Nanobody variants against an Ig-like domain-containing protein

A loop tryptophan, with a glutamate just before it and another just beyond, was the most distinctive residue of the site on this target, an Ig-like domain-containing protein from a placental mammal. The binder was a nanobody of 124 residues. All structures and binding effects here were computed, and none has been tested experimentally.

Target sequence: MITEFLSLLCLGLSMGFEDEKKNETLTKPYLSALPSPVVEWGGNVTLRCQGHFQNVTFMLGKLQDSGYREEQRSAGHTAEFFLTNLEPKDSGTYFCAYKTMASQEWSEQSEHLQLEVTDDRGKHRAPPAGK

Starting nanobody: QVQLQESGGGLVQAGGSLRLSCAASEHTLSIMALGWFRQAPGKEREFVAAIRVIDDSPYYADSVKGRFTISRDNAKRTQYLQMSSLKPEDTAVYYCAASESLALPRRLERYQYWGQGTQVTVSS

Predicted starting complex, target first:
């Protein structure tokens, strides 16, 4: 890595900046599941999409269901998608991306995240009414 | 692996219309954008139109806006390019393409899968 960095410096003014600019401008966000990508039937999960720029629109998609999407404008670098009362049919491969407001260009999609909703019928955990 | 086949090319008079079709061989899953590119003799392959699969957002080169319409049929795994008001400068080999990337659908380097091409010739 040091050798590659020095090589870029030796090539002149634009070499390193162009590569870094391209990567940072359109770099894929990070998608994670909180508290876990494995959820019981009726449970909830937060899918967090963390990007690299402020004031972007995030989207959440599902790989095998092109009709599924959620969008969220965020002032910060992150969007949180709250998925509630999940059923086994909500299982699948999720991804996120963001687009800049200025150019309307999409980033690369995140690494894919597998969400699993177990078939634990009858476990309906209403928001805790009591402990 | 996705394989793409174009059809619908041919000879048409200026001002005429033509619809290109592109069928995908595979029911798999990671395709995020579908596109059309064209190459005239002696020129570089250039962007014509694209559509993002996740939201059907269309993109067009300035030279074809208002004349060409990209669409797709999810059930048939087929994309279409409806070309209207054709001009001699639209003469080219047209290629359909598919990408696993959401980003930069106008850029040909984003496309991993390509058809063989179909000739469109617009006579004066």
């Amino acid at each position: 890595m040091i050798t590659e960095f020095l090589s870029l410096l030796c090539l002149g003014l634009s070499m390193g900046f162009e590569d870094e600019k391209k990567n940072e401008t359109l770099t894929k966000p990070y998608l994670s599941a909180l508290p876990s990508p494995v959820v019981e039937w009726g449970g909830n999960v937060t899918l967090r999409c963390q990007g690299h720029f402020q004031n972007v629109t995030f989207m959440l998609g599902k790989l095998q269901d092109s009709g599924y999407r959620e969008e969220q404008r965020s002032a910060g670098h992150t969007a949180e998608f709250f998925l509630t009362n999940l059923e086994p049919k909500d299982s699948g491969t999720y991804f996120c991306a963001y687009k800049t407001m200025a150019s309307q260009e999409w980033s690369e999609q995140s690494e894919h995240l597998q969400l699993e909703v177990t078939d634990d019928r009858g476990k309906h955990r209403a928001p805790p009414a009591g402990k | 692996q996705v394989q793409l086949q174009e059809s619908g090319g041919g000879l048409v008079q200026a001002g005429g219309s033509l619809r290109l079709s592109c069928a995908a061989s595979e029911h798999t899953l990671s395709i995020m954008a579908l596109g059309w590119f064209r190459q005239a003799p002696g020129k570089e392959r250039e962007f014509v139109a694209a559509i993002r699969v996740i939201d059907d957002s269309p993109y067009y080169a300035d030279s074809v806006k208002g004349r060409f319409t990209i669409s797709r049929d999810n059930a048939k795994r087929t994309q279409y390019l409806q070309m209207s008001s054709l001009k001699p400068e639209d003469t080219a080999v047209y290629y359909c393409a598919a990408s696993e990337s959401l980003a930069l659908p106008r850029r040909l380097e984003r496309y991993q899968y390509w058809g063989q091409g179909t000739q469109v010739t617009v006579s004066s």

Numbering ran sequentially along each chain, not by an antibody scheme. All mutations were in the binder, each variant being built on the current lead, initially the starting design.

Against the target, Leu29Phe/Ser30Glu/Ile54Val/Asp55Thr made for a far worse predicted binder. In CDR1, Leu29 had rested on target Leu63 and Gln64 while Ser30 grazed Leu63; in CDR2, Ile54 had met target Met59 while Asp55 grazed Arg69. The variant had no reliable bound structure, so the damage could not be localized.

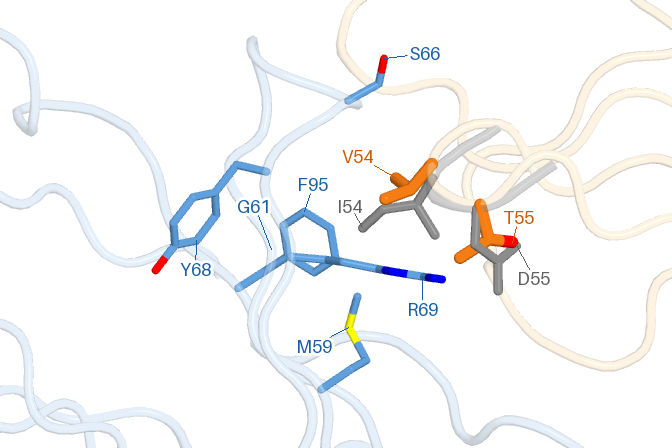
Ile54Val and Asp55Thr overlaid on the earlier pose near target Met59, Arg69 and Phe95, with old side chains gray, new ones orange and target residues blue. In every panel, a dashed line is a polar contact in that particular model; the description keeps to bonds found in a majority of the models.

Asp55Asn was predicted to be strongly unfavorable, leaving no dependable pose. This CDR2 aspartate had only brushed target Arg69, too little to explain the loss. Since asparagine is similar in size but neutral, the negative charge may have mattered.

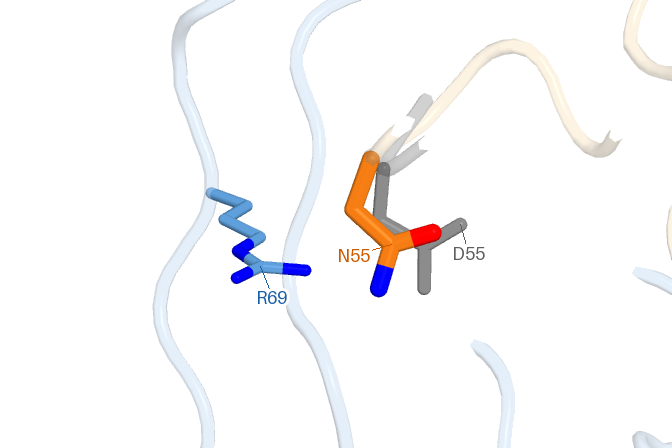
Asp55Asn overlaid on the earlier pose beside target Arg69.

Entry — Leu29Tyr/Arg52Ser/Tyr59Trp/Leu102Val: a large predicted regression from the current lead. Leu29 had lain on target Leu63 and Gln64. Arg52 in CDR2 and Leu102 in CDR3 had leaned on target Trp106, which CDR2's Tyr59 skimmed. Shortening two side chains may have uncovered that ring, but no trustworthy pose emerged to show it.

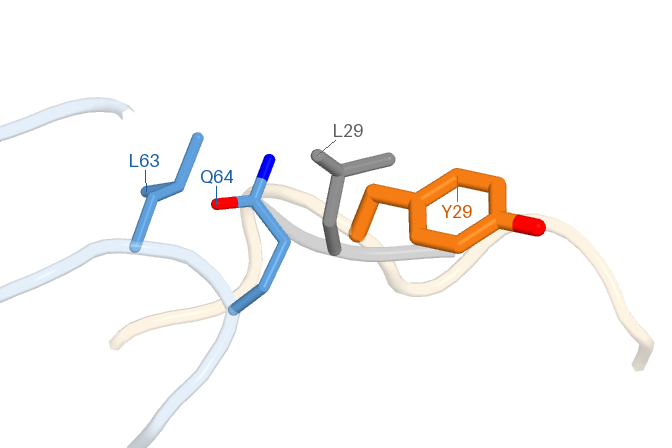
Leu29Tyr overlaid on the earlier pose beside target Leu63 and Gln64.

Arg52Lys/Asp55Glu/Ala103Val/Arg110Gly made for a much worse modeled binder, with no settled placement. In CDR3, Ala103 had sat against target Glu108 and Arg110 had formed a salt bridge with it, which glycine cannot do. The CDR2 mutations kept their charges but changed shape near target Trp106 and Arg69, and could also have contributed.

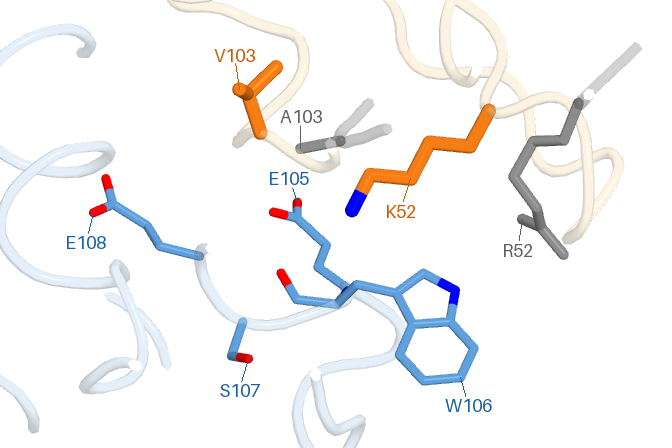
Ala103Val and Arg52Lys with target Glu105, Trp106, Ser107 and Glu108.

Thr28Ile/Ile54Tyr/Arg107Leu had essentially no predicted effect and was not kept. Tyr54 traded isoleucine's contact with target Met59 for Lys62, Ser66 and Phe95, and its backbone hydrogen-bonded to Arg69. Binder Leu102 gained a backbone hydrogen bond to target Gln109, but binder Leu29 left target Leu63, so gains and losses may have canceled. Positions 28 in CDR1 and 107 in CDR3 made no lasting contact before or after.

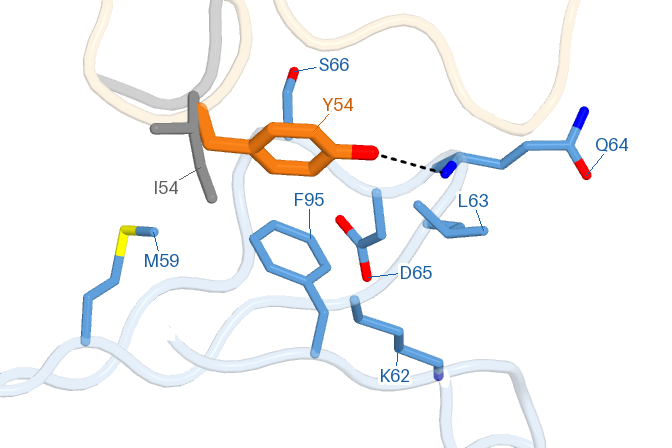
Ile54Tyr with target Met59, Lys62, Ser66 and Phe95.

Entry — Leu29Ile/Ile54Pro/Glu100Leu: a steep predicted regression, with no credible pose. Leu29 had touched target Leu63 and Gln64, Ile54 had touched Met59, and the backbone of CDR3's Glu100 had hydrogen-bonded to Gln109. Proline may have distorted CDR2, though the mutations were not separated.

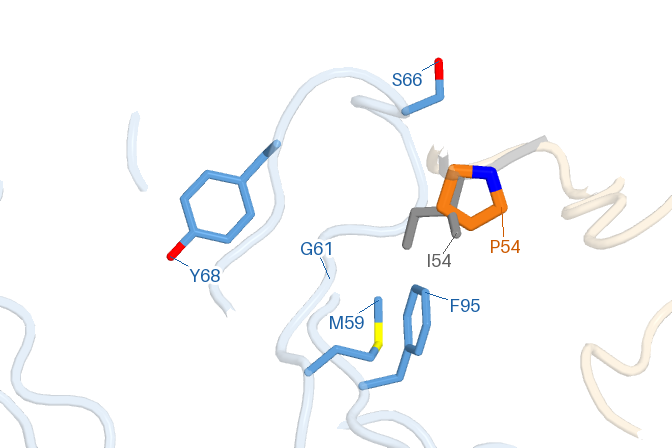
Ile54Pro overlaid on the earlier pose near target Met59, Gly61 and Phe95.

Against the target, Ser30Gly/Ile54Tyr/Arg107Leu made for a better predicted binder and became the current lead. Tyr54 kept isoleucine's contact with target Met59, added Ser66 and Phe95, and hydrogen-bonded to the Lys62 backbone, as suits a ring with a polar tip. Gly30 grazed target Leu63 as serine had, and position 107 stayed clear. The other two mutations had been neutral alongside Thr28Ile, so adding Gly30 or retaining Thr28 apparently made the difference, perhaps through CDR1 conformation.

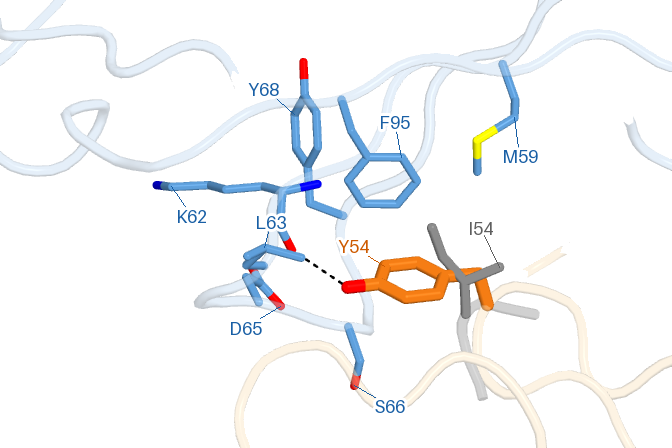
Ile54Tyr with target Met59, Lys62, Tyr68 and Phe95.

Arg110His was computed to be highly unfavorable, and the pose became uncertain. The CDR3 arginine had paired with target Glu108. Histidine is shorter and mostly neutral, so losing that salt bridge was the likely cause, consistent with the earlier variant containing Gly110.

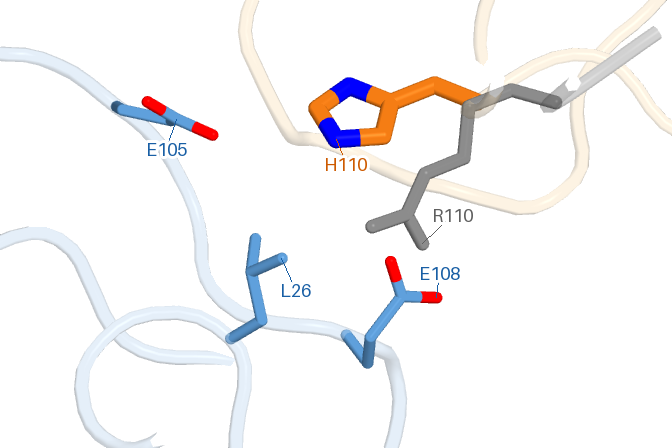
Arg110His with target Leu26, Glu105 and Glu108.

Entry — Leu29Trp/Glu100Ile/Leu104Ile: a major predicted regression, without a reliable pose. Tryptophan may have been too bulky where Leu29 had met target Leu63 and Gln64. In CDR3, branched isoleucine could have disturbed the backbone hydrogen bond from position 100 to target Gln109, whereas Leu104 had no persistent contact to lose.

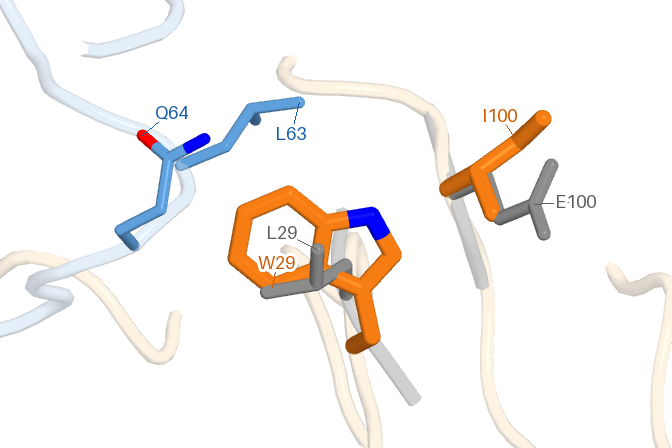
Leu29Trp and Glu100Ile overlaid on the earlier pose, with target Leu63 and Gln64.

Arg52Ile made for a far better predicted binder and was carried forward as the current lead. Isoleucine lay against target Trp106, as arginine had, and its CDR2 neighbors gained contacts: Tyr54 reached target Gly61, while Asp55 met Trp106 and formed a salt bridge with Lys99. A compact hydrophobic side chain probably suited the indole ring and let the loop settle closer, without a positive charge competing for Asp55.

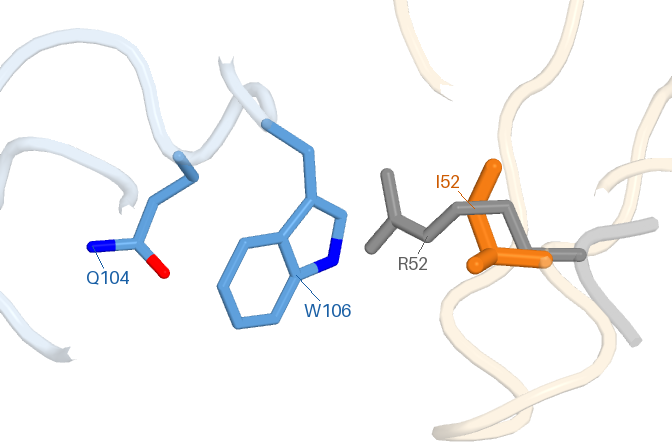
Arg52Ile with target Gln104 and Trp106.

Ser101Thr/Leu102Pro/Leu104Val was predicted to be very unfavorable and gave no convincing pose. In this lead's CDR3, Ser101 had skimmed target Glu108 and Gln109, Leu102 had spanned Met59 and Trp106, and Leu104 had touched Thr25. Proline may have both reduced the hydrophobic cover and bent the loop.

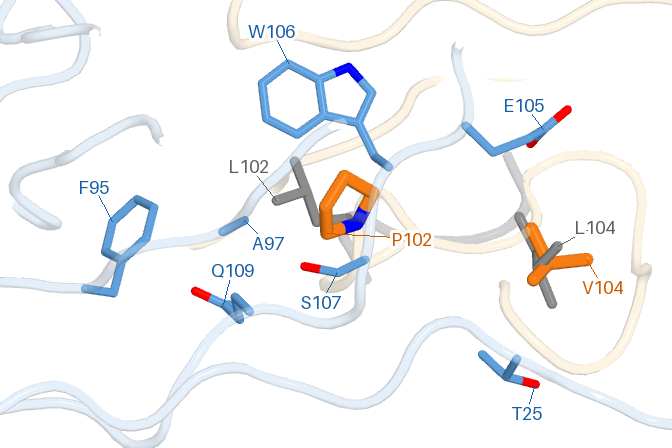
Leu102Pro and Leu104Val with target Thr25, Phe95, Ala97 and Trp106.

Entry — Tyr54Glu/Ser101Ala/Leu104Ile: a large modeled regression, with placement unresolved. Tyr54 had covered target Met59, Gly61, Lys62, Ser66 and Phe95, with hydrogen bonds to Lys62 and Arg69. A carboxylate probably fitted that partly hydrophobic patch poorly, although the CDR3 mutations also altered residues near target Glu108, Gln109 and Thr25.

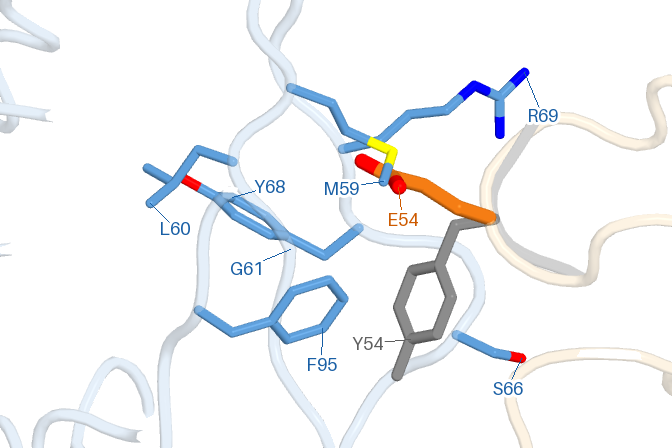
Tyr54Glu overlaid on the earlier pose near target Met59, Arg69 and Phe95.

Against the target, Met32Glu/Tyr54Leu/Leu102Asn made for a far worse predicted binder, with no dependable pose. CDR1's Met32 had lain on target Phe95 and Gln109, and Leu102 on Met59 and Trp106. Both became polar, plausibly a poor match for those surfaces, while Leu54 lacked the tyrosine's ring and hydroxyl.

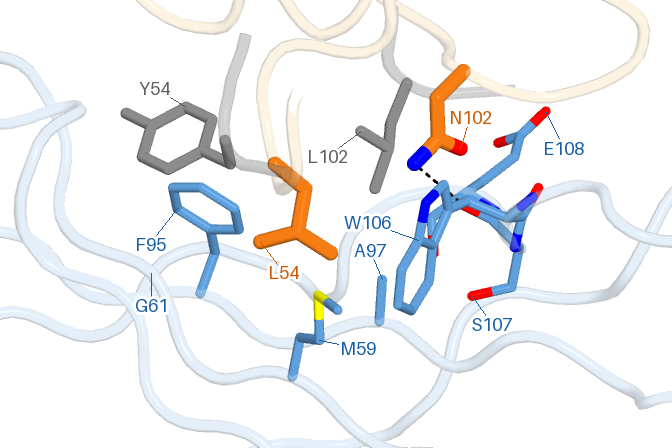
Tyr54Leu and Leu102Asn with target Met59, Phe95 and Trp106.

Leu29Ile/Pro58Thr/Leu104Gly/Leu108Ala was predicted to be favorable and became the current lead. Ile29 kept target Leu63 but lost Gln64, and Gly104 gave up Thr25 and merely brushed Glu105. Positions 58 in CDR2 and 108 in CDR3 stayed out of steady contact, and the binder's framework Asn74 lost a hydrogen bond to target Ser66. The contacts did not explain the gain, and no mutation could be credited alone.

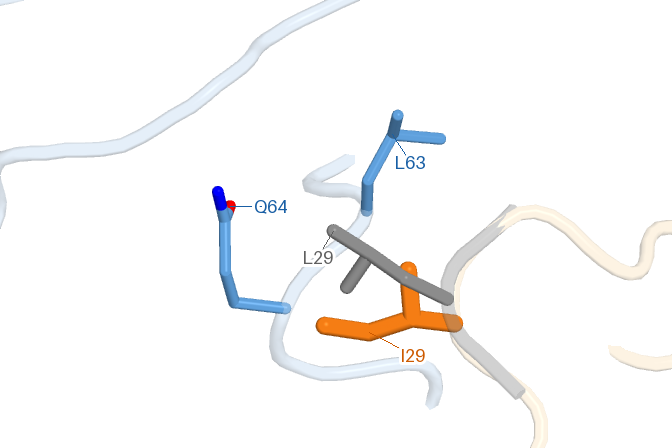
Leu29Ile with target Leu63 and Gln64.

Entry — Met32Thr/Ser57Lys/Arg106Tyr: a sharp predicted regression from the current lead, lacking a trustworthy pose. Threonine had less reach than Met32 toward target Phe95 and Gln109, and tyrosine could not replace the salt bridge between CDR3's Arg106 and target Glu105. Lysine also added bulk and charge where CDR2's Ser57 had grazed target Trp106. Any of these could have hurt.

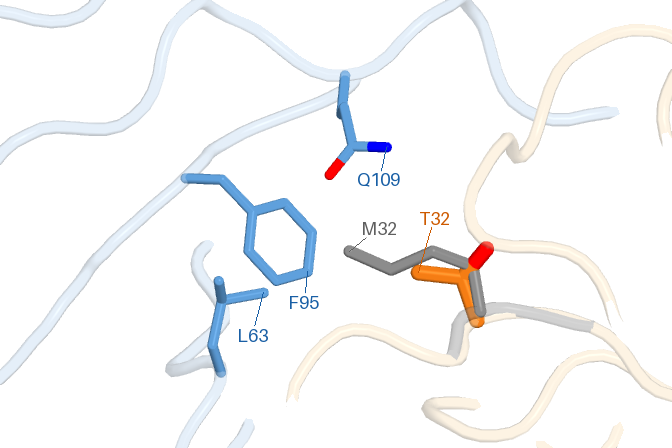
Met32Thr overlaid on the earlier pose near target Leu63, Phe95 and Gln109.

Ile52Val/Tyr54His/Leu102Phe/Gly104Lys made for a much worse predicted binder. Val52 still met target Trp106, Phe102 added Phe95, Ala97 and Gln109 to leucine's contacts, and Lys104 reached Thr25. His54 retained target Met59, Ser66, Phe95 and the backbone bond to Arg69, but lost Gly61 and Lys62, including the hydrogen bond to Lys62. That loss may have outweighed the broader CDR3 packing.

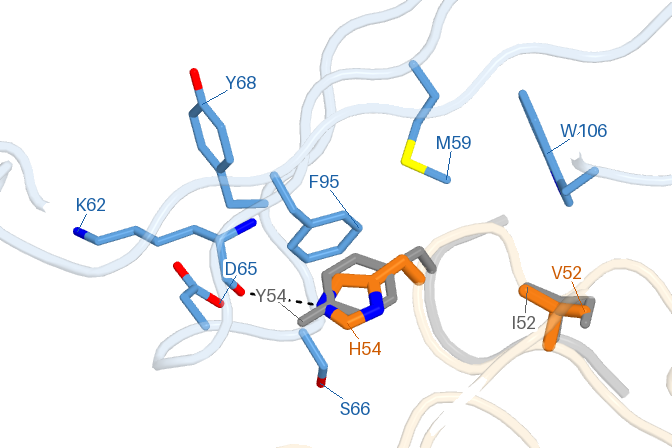
Tyr54His and Ile52Val with target Met59, Lys62, Phe95 and Trp106.

Tyr54Asn/Tyr59Asn/Gly104Arg was computed to be strongly unfavorable. Asn54 kept only target Met59. Binder Tyr59 had rested on target Glu105 and hydrogen-bonded to the Gln104 backbone, but Asn59 made no steady contact. Arg104 only skimmed target Glu105, like glycine before it, and binder Arg106 lost its salt bridge there. The asparagines were probably too short to stand in for the rings.

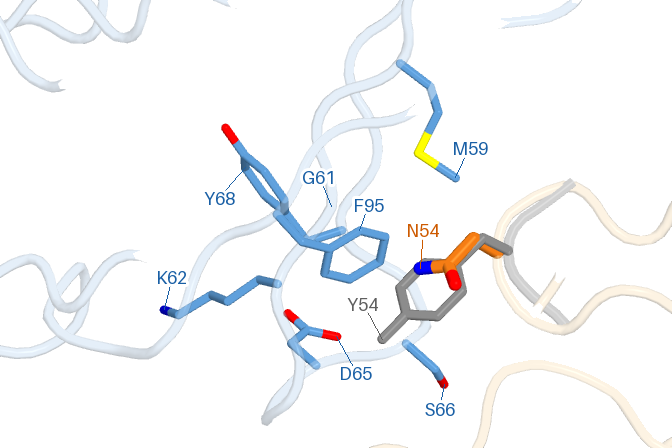
Tyr54Asn with target Met59, Lys62, Ser66 and Phe95.

Entry — Ile29Tyr/Leu102Lys/Gly104Asn: a large predicted regression, with no reliable pose. Tyrosine may have crowded target Leu63, where Ile29 had rested, and lysine put a charge where Leu102 had covered Met59 and Trp106. Gly104 had only grazed target Glu105, though its flexibility might have mattered.

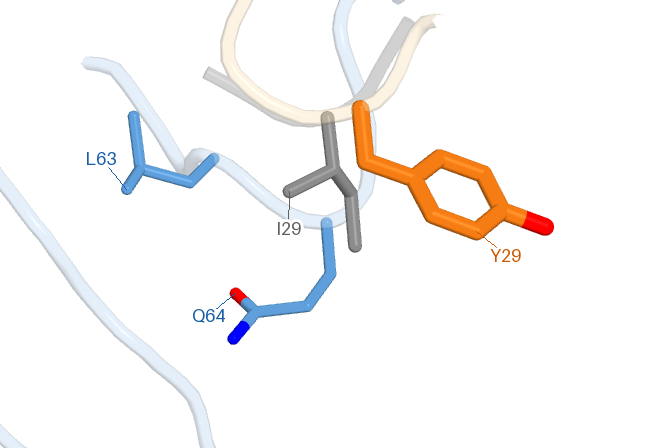
Ile29Tyr overlaid on the earlier pose beside target Leu63 and Gln64.

The best design overall carried Leu29Ile/Ser30Gly/Arg52Ile/Ile54Tyr/Pro58Thr/Leu104Gly/Arg107Leu/Leu108Ala. It was predicted to bind far better than the starting nanobody, with a confidently modeled interface.

Final nanobody: QVQLQESGGGLVQAGGSLRLSCAASEHTIGIMALGWFRQAPGKEREFVAAIIVYDDSTYYADSVKGRFTISRDNAKRTQYLQMSSLKPEDTAVYYCAASESLAGPRLAERYQYWGQGTQVTVSS

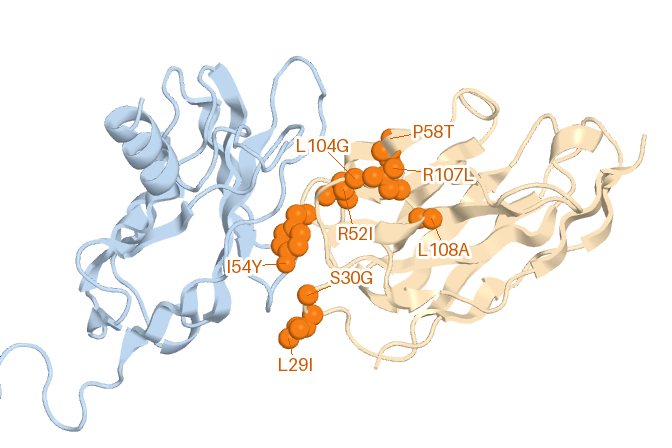
The whole final complex, with the target pale blue, the binder pale orange and side chains that differ from the start as orange spheres.

The predictions favored hydrophobic cover for the target's Trp106, Met59 and Phe95. Binder Ile52, the clearest single gain, lay on Trp106, Leu102 spanned Trp106 and Met59, and Met32 met Phe95. Tyrosine at binder position 54 combined packing on Met59 and Phe95 with a hydrogen bond to the target's Lys62 backbone, and aliphatic Ile29 rested on target Leu63.

Around this core, they favored complementary charges: binder Arg110 for target Glu108, binder Arg106 for target Glu105, and binder Asp55 for target Lys99, despite the nearby target Glu71. Further hydrogen bonds joined binder Asp55 to target Trp106, Tyr59 to the target's Gln104 backbone, Ser101 to target Glu108, and the Glu100 backbone to target Gln109. Small binder Ala103 also sat against Glu108.

The clearest changes to avoid were the neutral asparagine at binder position 55 and histidine at 110, each predicted to be very costly alone. On weaker evidence, from combined mutations, the predictions also disfavored aromatics at 29, polar residues at 32 or 102, proline at 54 or 102, and giving up Tyr54 once it was in place.